A flat protein surface offers no deep pocket to fill, so a binder must gather its affinity from shallow nonpolar contacts while accommodating the charges among them. The site on General secretion pathway protein I of Yersinia aldovae posed such a problem of mixed chemistry. Its strands carried isoleucine, alanine and methionine alongside lysine and glutamate, and its loops added a tryptophan and a pair of prolines. The structures and binding effects described here were all computed, and none was measured experimentally.

Target sequence: MYVVNEQLIMVRNLDKKMICYWGADNILTEMKINGVRQSGEWLKGRESMANRQWYWQSKEAISHNEKIGIIIIEVREYEGDVPPCSSLMGYRVIDG

Starting nanobody: EVQLVESGGGLVQAGGSLRLSCVASGITLGLPYAAWYRQPPGNERDWVATIILDDPDYADSVKGRFTVSRDNAKNTLYLQMNSLEPEDTATYYCWDGFNDIWGQGTLVTVSS

Co-folded model of the target and the binder:
Amino acid sequence: MYVVNEQLIMVRNLDKKMICYWGADNILTEMKINGVRQSGEWLKGRESMANRQWYWQSKEAISHNEKIGIIIIEVREYEGDVPPCSSLMGYRVIDG
Amino acid sequence: EVQLVESGGGLVQAGGSLRLSCVASGITLGLPYAAWYRQPPGNERDWVATIILDDPDYADSVKGRFTVSRDNAKNTLYLQMNSLEPEDTATYYCWDGFNDIWGQGTLVTVSS
């Protein structure tokens, strides 16, 4: 996703929380489209946004006896940040 | 409108146990993505445990001693702390990762 030109002033005024949220949304969208690889561990990566490196991690937990997966995305400006800069929860239907 | 209230903290001797509770109000979905953090006196906040649905993760320093669980009927998150050490002394905070809401904290003091 990219920011259109008339929103350039808005991007200049965005704080890091907005950037983190958009990053988490992009990663969640990718996980829904490409499927999530289950390992029982957090999947980790880095992403370049607004000329900076951001750290993300993702985990999926399956609801008990319900065919729904909960996907959590956490985005951090620095790898050790507490709490994450943003987090996002999404769902997918497993047996829809 | 969403509020988290921690309780169960107190003074305990090393080797003892405590169970902390975090009661959520103003939400009906429970705490599907929640965590415990702690802040030792004079130090920064540290991660303790996270739970996503029924799937917990723990910091290495508490693994095997602490257990996080939830009771969705009561909208309550628990932290069972066993084999407490003086290094566990801290204010413990509940965090709702979905709403990004913190509780006010509950103080745990572990004496030697």
């Amino acid at each position: 996703m990219y920011v259109v030109n008339e929103q350039l002033i808005m991007v200049r005024n965005l704080d890091k929380k907005m950037i983190c949220y958009w990053g988490a949304d992009n990663i969640l969208t990718e996980m829904k489209i490409n499927g999530v690889r289950q390992s029982g561990e957090w999947l980790k990566g880095r992403e370049s946004m607004a000329n900076r490196q951001w750290y993300w991690q993702s985990k999926e937990a399956i609801s008990h006896n319900e065919k729904i997966g909960i996907i959590i995305i956490e985005v951090r400006e620095y790898e050790g940040d507490v709490p994450p800069c943003s987090s996002l929860m999404g769902y997918r239907v497993i047996d829809g | 409108e969403v509020q988290l209230v921690e309780s169960g903290g107190g003074l305990v001797q090393a080797g003892g146990s405590l169970r902390l509770s975090c009661v959520a109000s103003g939400i009906t979905l429970g705490l599907p993505y929640a965590a415990w953090y702690r802040q030792p006196p004079g130090n920064e906040r540290d991660w303790v445990a996270t739970i996503i649905l029924d799937d917990p993760d723990y910091a290495d320093s508490v693994k095997g001693r602490f257990t996080v669980s939830r009771d969705n009927a009561k909208n309550t998150l628990y932290l069972q702390m066993n084999s407490l050490e003086p290094e566990d002394t801290a204010t413990y905070y509940c965090w709702d990762g979905f709403n990004d809401i913190w509780g006010q904290g509950t103080l745990v003091t572990v004496s030697s």

Residues are numbered sequentially along each chain, not by an antibody convention. Each design was compared with the parent sequence, meaning the best found up to that point. All mutations were in the nanobody, whose three binding loops are CDR1, CDR2 and CDR3.

## Design 1: P32S/Y33F

In CDR1, P32 rested against target M89, while Y33 lay across target I72, E74 and S87 and hydrogen-bonded to E74. Carrying P32S/Y33F, the modelled complex appeared far less stable than that of the parent sequence. No reliable binding arrangement emerged. Losing proline's rigidity and tyrosine's hydroxyl together may have both loosened the loop and removed a polar anchor.

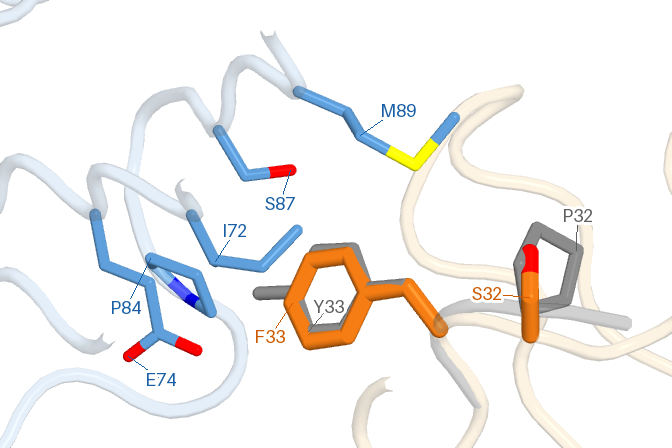
P32S/Y33F overlaid on the parent pose near target I72, E74, S87 and M89, with old side chains gray, new ones orange and target residues blue. Only one of the repeated predictions is pictured each time, with dashes for its possible hydrogen bonds; the text counts only contacts that most of the models share.

## Design 2: F98R/D100S

In CDR3, F98 contacted target M89 and D100 formed a salt bridge with target K17. Bearing F98R/D100S, the nanobody was predicted to bind more strongly, and this became the parent sequence. R98 still lay against M89, as arginine's long hydrocarbon stem allows, while S100 made no steady contact. The salt bridge was evidently dispensable, but the contacts did not explain the gain.

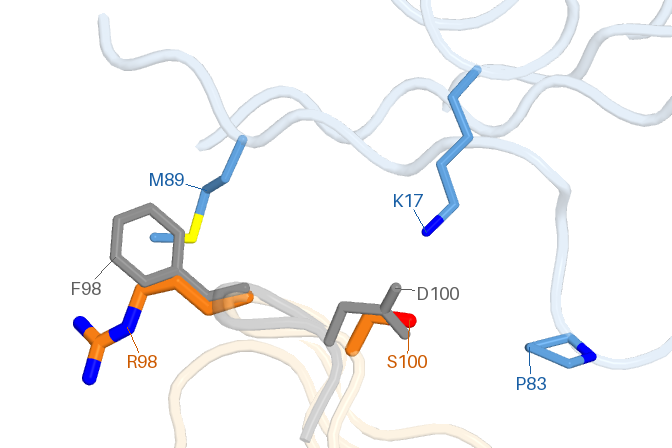
F98R/D100S with target K17, P83 and M89.

## Design 3: I52T/W95F

I52 in CDR2 sat among target W42, K59, A61 and I72, and W95 in CDR3 covered target P83 and P84. I52T/W95F probably impaired binding severely, according to the prediction. The nanobody could not be placed with confidence. Both replacements were smaller, and threonine was also more polar, so two nonpolar patches may have been left underfilled.

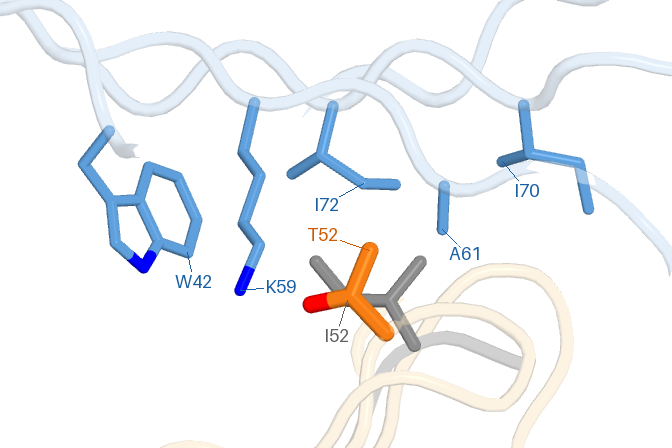
I52T overlaid on the parent pose, with target W42, K59, A61, I70 and I72.

## Design 4: Y33F/P56A

Y33 donated its hydrogen bond to target E74, whereas P56 in CDR2 only grazed target K59. With the parent sequence as the baseline, Y33F/P56A lowered predicted affinity. F33 kept the ring contacts with I72, E74 and S87 but could not form the hydrogen bond, and A56 had no steady partner. The missing hydroxyl was the likelier cause, although removing proline could also have relaxed CDR2.

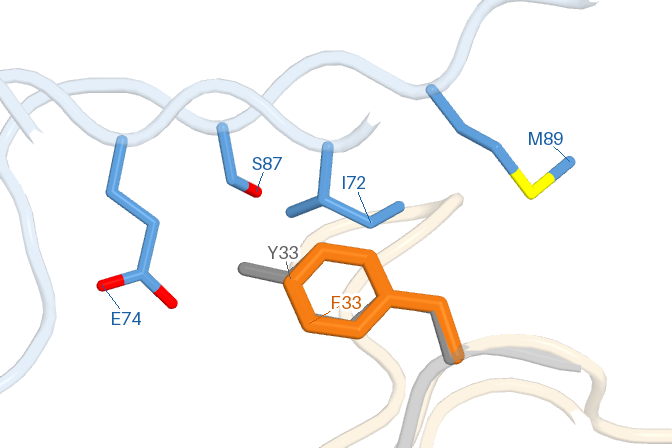
Y33F beside target I72, E74, S87 and M89.

## Design 5: Y33L/G97S

The ring of Y33 spanned target I72, E74 and S87, and the backbone of G97 in CDR3 hydrogen-bonded to that same serine. When Y33L/G97S was evaluated, the result was a much looser predicted binder than the parent sequence. Its position on the target was unresolved. Leucine lacked both the flat ring and the hydroxyl, and a side chain at 97 may have hindered the close backbone approach.

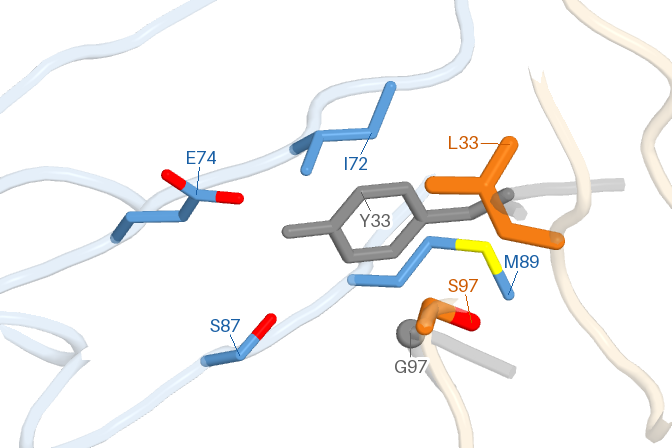
Y33L/G97S near target I72, E74, S87 and M89.

## Design 6: D54E/D57G

In CDR2, D54 had no steady partner, while D57 hydrogen-bonded to target W42, lay against it and formed a salt bridge with target K59. The model suggested that D54E/D57G left affinity lower than before. E54 merely brushed target H64, and G57 held none of the former contacts. The loss probably reflected removal of a carboxylate that served two target residues at once.

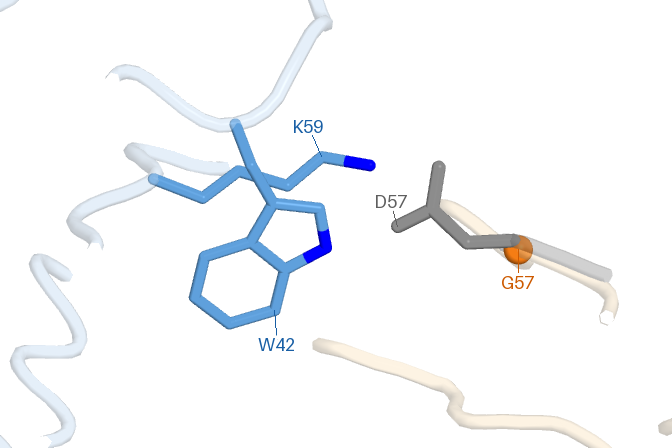
D57G with target W42 and K59.

## Design 7: Y33S/L53I

Y33 engaged the target around E74, and L53 in CDR2 lay over target A61, I62, S63 and I70. Carrying Y33S/L53I, the complex appeared much less stable in the prediction. No dependable pose was found. Serine retained a hydroxyl but was presumably too short to reach E74 or cover I72. Isoleucine, which branches nearer the backbone than leucine, may have added a poor fit.

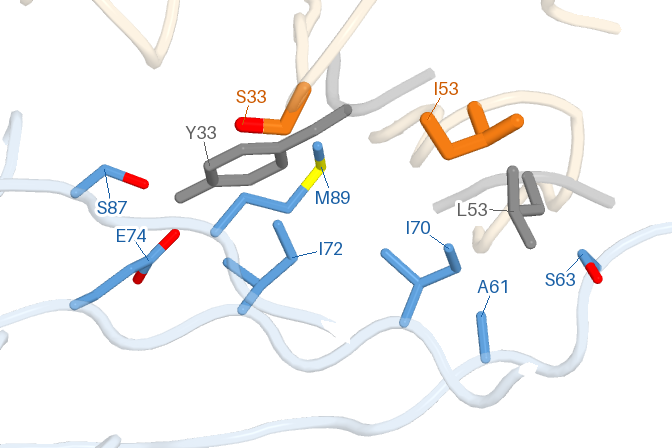
Y33S/L53I with target A61, S63, I70, I72, E74 and S87.

## Design 8: I52M/D57W

I52 and D57 both contacted target W42 and K59, the first through nonpolar packing and the second largely through its carboxylate. Bearing I52M/D57W, the nanobody was expected to bind far less strongly. The model settled on no convincing complex. Tryptophan put a bulky neutral ring where the lysine had found a countercharge, and flexible methionine may have filled the neighboring space less well than isoleucine.

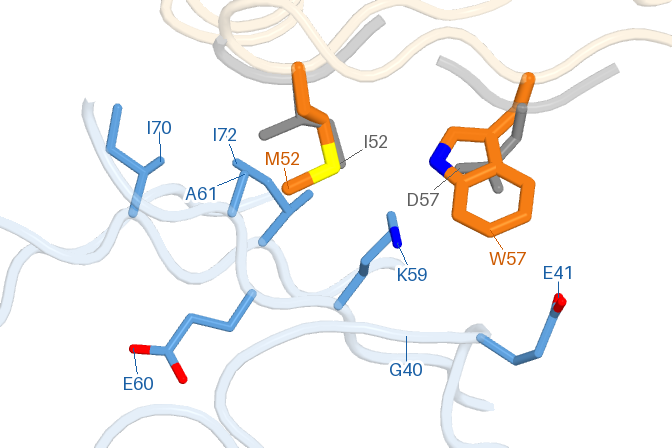
I52M/D57W near target K59, A61, I70 and I72.

## Design 9: P32I/D55S

P32 touched target M89, and D55 in CDR2 formed a salt bridge with target K59. P32I/D55S probably improved binding, as modelled, and it became the parent sequence, retaining F98R/D100S. I32 kept the contact with M89, and S55 hydrogen-bonded to K59. Isoleucine may have suited the nonpolar methionine better, while a neutral partner may have sufficed for a lysine already paired with D57. Neither mutation was tested alone.

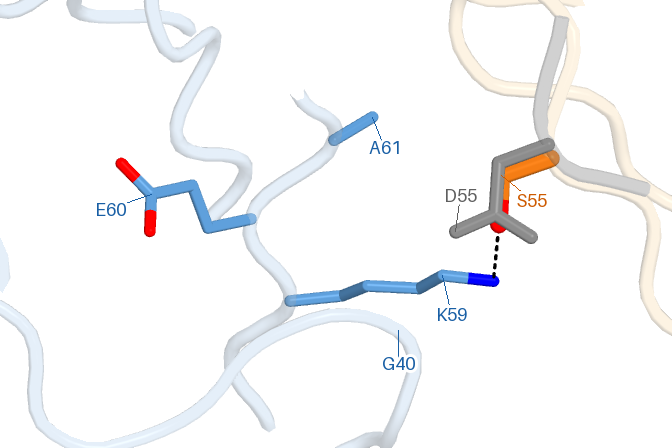
D55S with target G40, K59, E60 and A61.

## Design 10: L53D/R98F

L53 covered target A61, S63 and I70, and R98 lay against target M89. Relative to the new parent sequence, L53D/R98F sharply lowered predicted affinity. No trustworthy pose remained. Phenylalanine at 98 had been compatible with the starting complex, so suspicion fell mainly on aspartate, whose charge would be costly to bury against alanine and isoleucine.

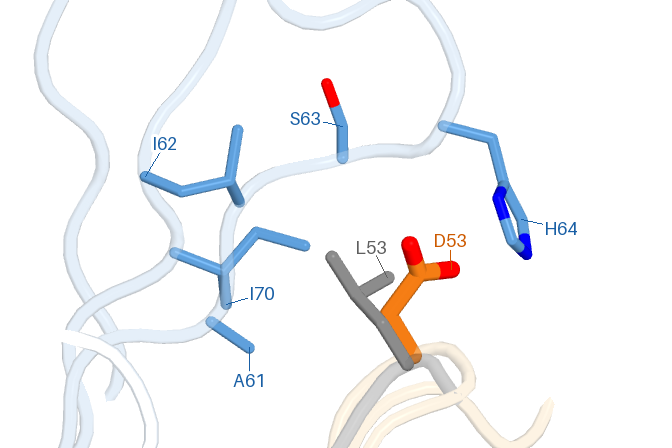
L53D near target A61, S63 and I70.

## Design 11: S55Q/D57Y

S55 and D57 both made polar contacts with target K59, and D57 also hydrogen-bonded to target W42. Evaluation of S55Q/D57Y gave a far looser predicted binder than the parent sequence. Q55 moved against target A61, Y57 lay against W42 and K59 without the former polar bonds, and Y33 lost its packing with target E74. Simple contact apparently could not replace the hydrogen bonds and charge pairing.

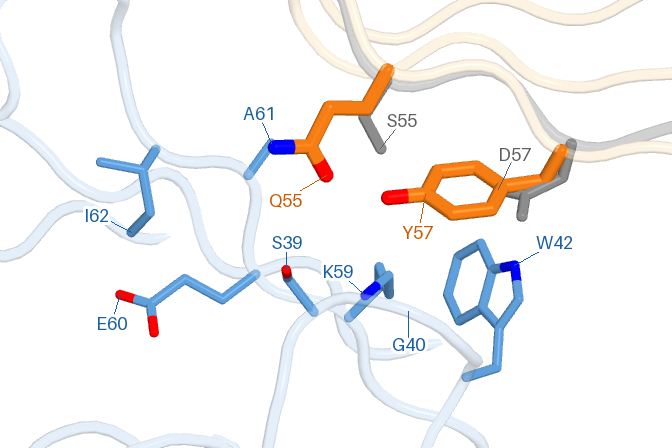
S55Q/D57Y with target W42, K59 and A61.

## Design 12: L53F/P56H

L53 contacted target A61, S63 and I70, while P56 lightly touched target K59. The model suggested that L53F/P56H left affinity below that of the parent sequence. F53 kept S63 and I70 but lost A61, H56 remained marginal, and D57 no longer packed against target W42. A rigid ring may have fitted less closely than leucine, or the loss of proline may have shifted the loop.

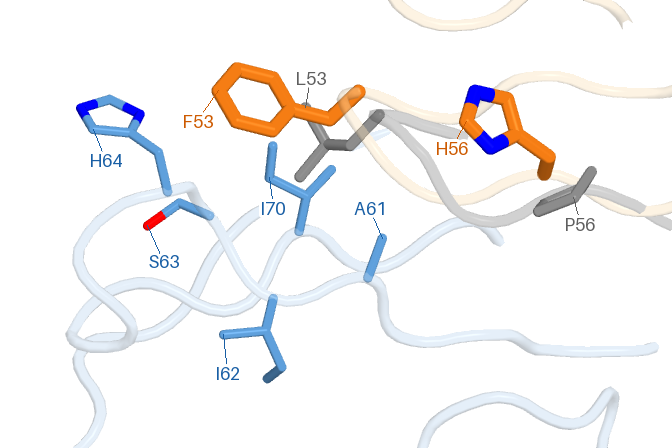
L53F/P56H near target A61, S63 and I70.

## Design 13: Y33L/S100W

Y33 supplied ring contacts and the hydrogen bond to target E74, whereas S100 only skimmed target P83. Carrying Y33L/S100W, the computed complex appeared far less stable than that of the parent sequence. No well-defined pose was obtained. This echoed design 5 with a different accompanying mutation, pointing toward leucine at 33 as the shared problem, though the bulk of W100 could have contributed.

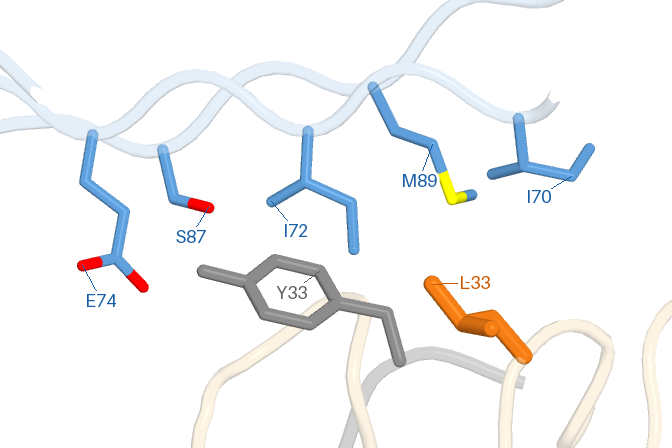
Y33L with target I70, I72, E74, S87 and M89.

## Design 14: S55E/D57E

S55 hydrogen-bonded to target K59, and D57 linked that lysine with target W42. Bearing S55E/D57E, the nanobody was predicted to bind less strongly. E57 preserved the salt bridge and hydrogen bond but not the packing against W42, while E55 left K59 for target A61. Nanobody W95 and S100 gained contacts with target S87, and W102 lost target V82. The longer acids probably fitted less neatly around the lysine.

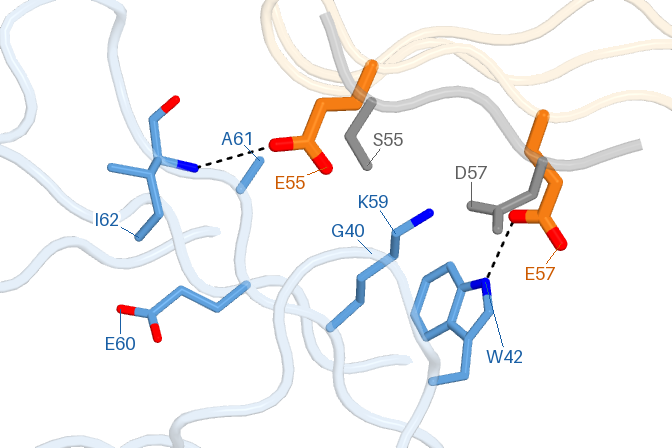
S55E/D57E with target W42, K59 and A61.

## Design 15: I52Y/G97E

I52 nestled among target W42, K59, A61 and I72, and the G97 backbone bonded to target S87. By the model's estimate, I52Y/G97E probably impaired binding greatly. The nanobody adopted a different pose, with Y52 against target A61, I70, I72 and M89, and E97 forming a salt bridge with K59 and a hydrogen bond to the target I62 backbone. The larger residues may not have fitted the original arrangement, and their new contacts did not compensate.

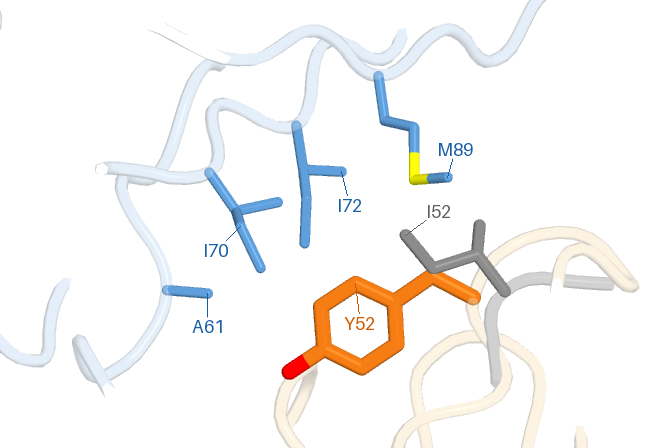
I52Y with target A61, I70, I72 and M89, the parent binder overlaid on the variant's pose.

## Design 16: Y33W/S100N

Y33 lay over target I72, E74 and S87, bonding to E74, while S100 sat at the fringe near target P83. Against the parent baseline, Y33W/S100N lowered predicted affinity. W33 reached additionally to target L88 and M89 but lost the hydrogen bond. N100 stayed peripheral, and nanobody W95 exchanged P83 for S87. As with phenylalanine, an aromatic ring seemed able to hold the pose without fully replacing tyrosine.

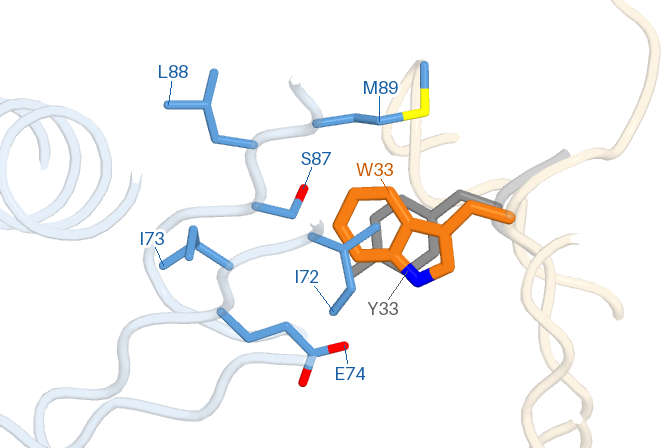
Y33W with target I72, E74, S87, L88 and M89.

## Design 17: I32P/D57E

I32 contacted target M89, and D57 engaged target W42 and K59. On evaluation, I32P/D57E was a much looser predicted binder than the parent sequence. P32 and E57 kept the same partners, but nanobody I52 and S55 both lost K59 and W102 lost target V82, while L53 gained target I62. The longer acid may have displaced the lysine, and restoring proline may have undone part of the gain in design 9.

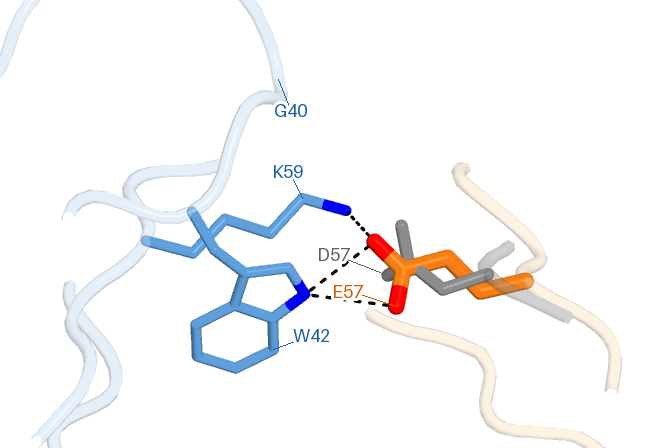
D57E with target G40, W42 and K59.

## Design 18: I32W/D57Y

I32 adjoined target M89, while the D57 carboxylate bonded to target W42 and K59. The model suggested that I32W/D57Y left affinity far lower than before. It gave no credible placement of the nanobody. Tyrosine at 57 again removed the countercharge for K59, as in design 11, and tryptophan may also have crowded the space beside M89.

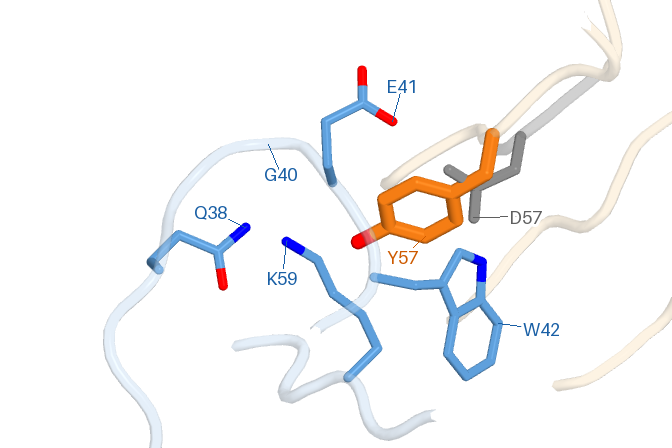
D57Y near target G40, W42 and K59.

## Design 19: L53V/W95Q

L53 reached target A61, S63 and I70, and W95 lay over target P83 and P84. Carrying L53V/W95Q, the predicted complex appeared much less stable than that of the parent sequence. V53 kept A61 and I70 but not S63, Q95 only brushed P83, and nanobody W102 lost target V82. Proline rings pack well against aromatic faces, so the loss of tryptophan probably mattered, alongside valine's shorter reach.

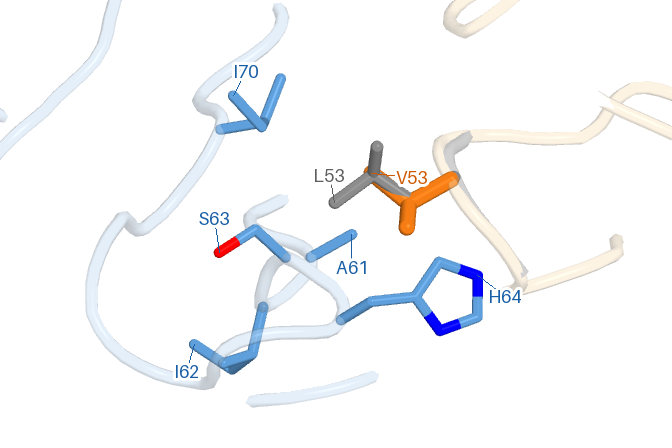
L53V with target A61, S63 and I70.

## What the predictions favored

The best sequence was design 9, which carried P32I/D55S/F98R/D100S. Its predicted binding was far better than that of the starting nanobody, although the modelled interface was only moderately confident.

Final nanobody: EVQLVESGGGLVQAGGSLRLSCVASGITLGLIYAAWYRQPPGNERDWVATIILDSPDYADSVKGRFTVSRDNAKNTLYLQMNSLEPEDTATYYCWDGRNSIWGQGTLVTVSS

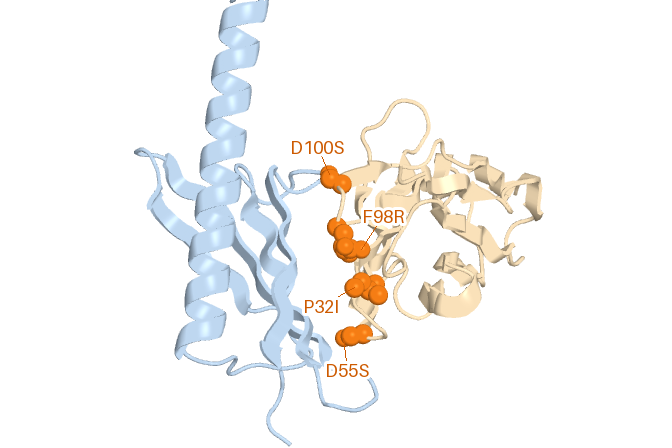
The whole final complex, with the target pale blue, the nanobody pale orange and the side chains that differ from the start as orange spheres.

Because mutations came in pairs, the preferences at individual positions remained inferences. The predictions favored tyrosine at nanobody position 33, with a ring to cover target I72 and S87 and a hydroxyl to reach E74. In CDR2 they favored medium-sized aliphatic residues, I52 and L53, over the target patch around A61, I70 and I72. They also favored a short acid, D57, bridging target W42 and K59, supported by a small polar residue at 55.

Elsewhere, the favored design placed W95 over target P83 and P84, with framework residues Y37, R45 and W102 around target V82. Glycine at 97 presented its backbone to target S87, and I32 and R98 offered hydrocarbon surface to target M89. Position 100 needed no salt bridge.

The predictions argued against removing the ring or hydroxyl at 33, changing the size or polarity of 52 and 53, lengthening or neutralizing the acid at 57, shrinking 95 and adding a side chain at 97. At this site they favored closely fitted nonpolar contacts and well-placed polar bonds over added bulk.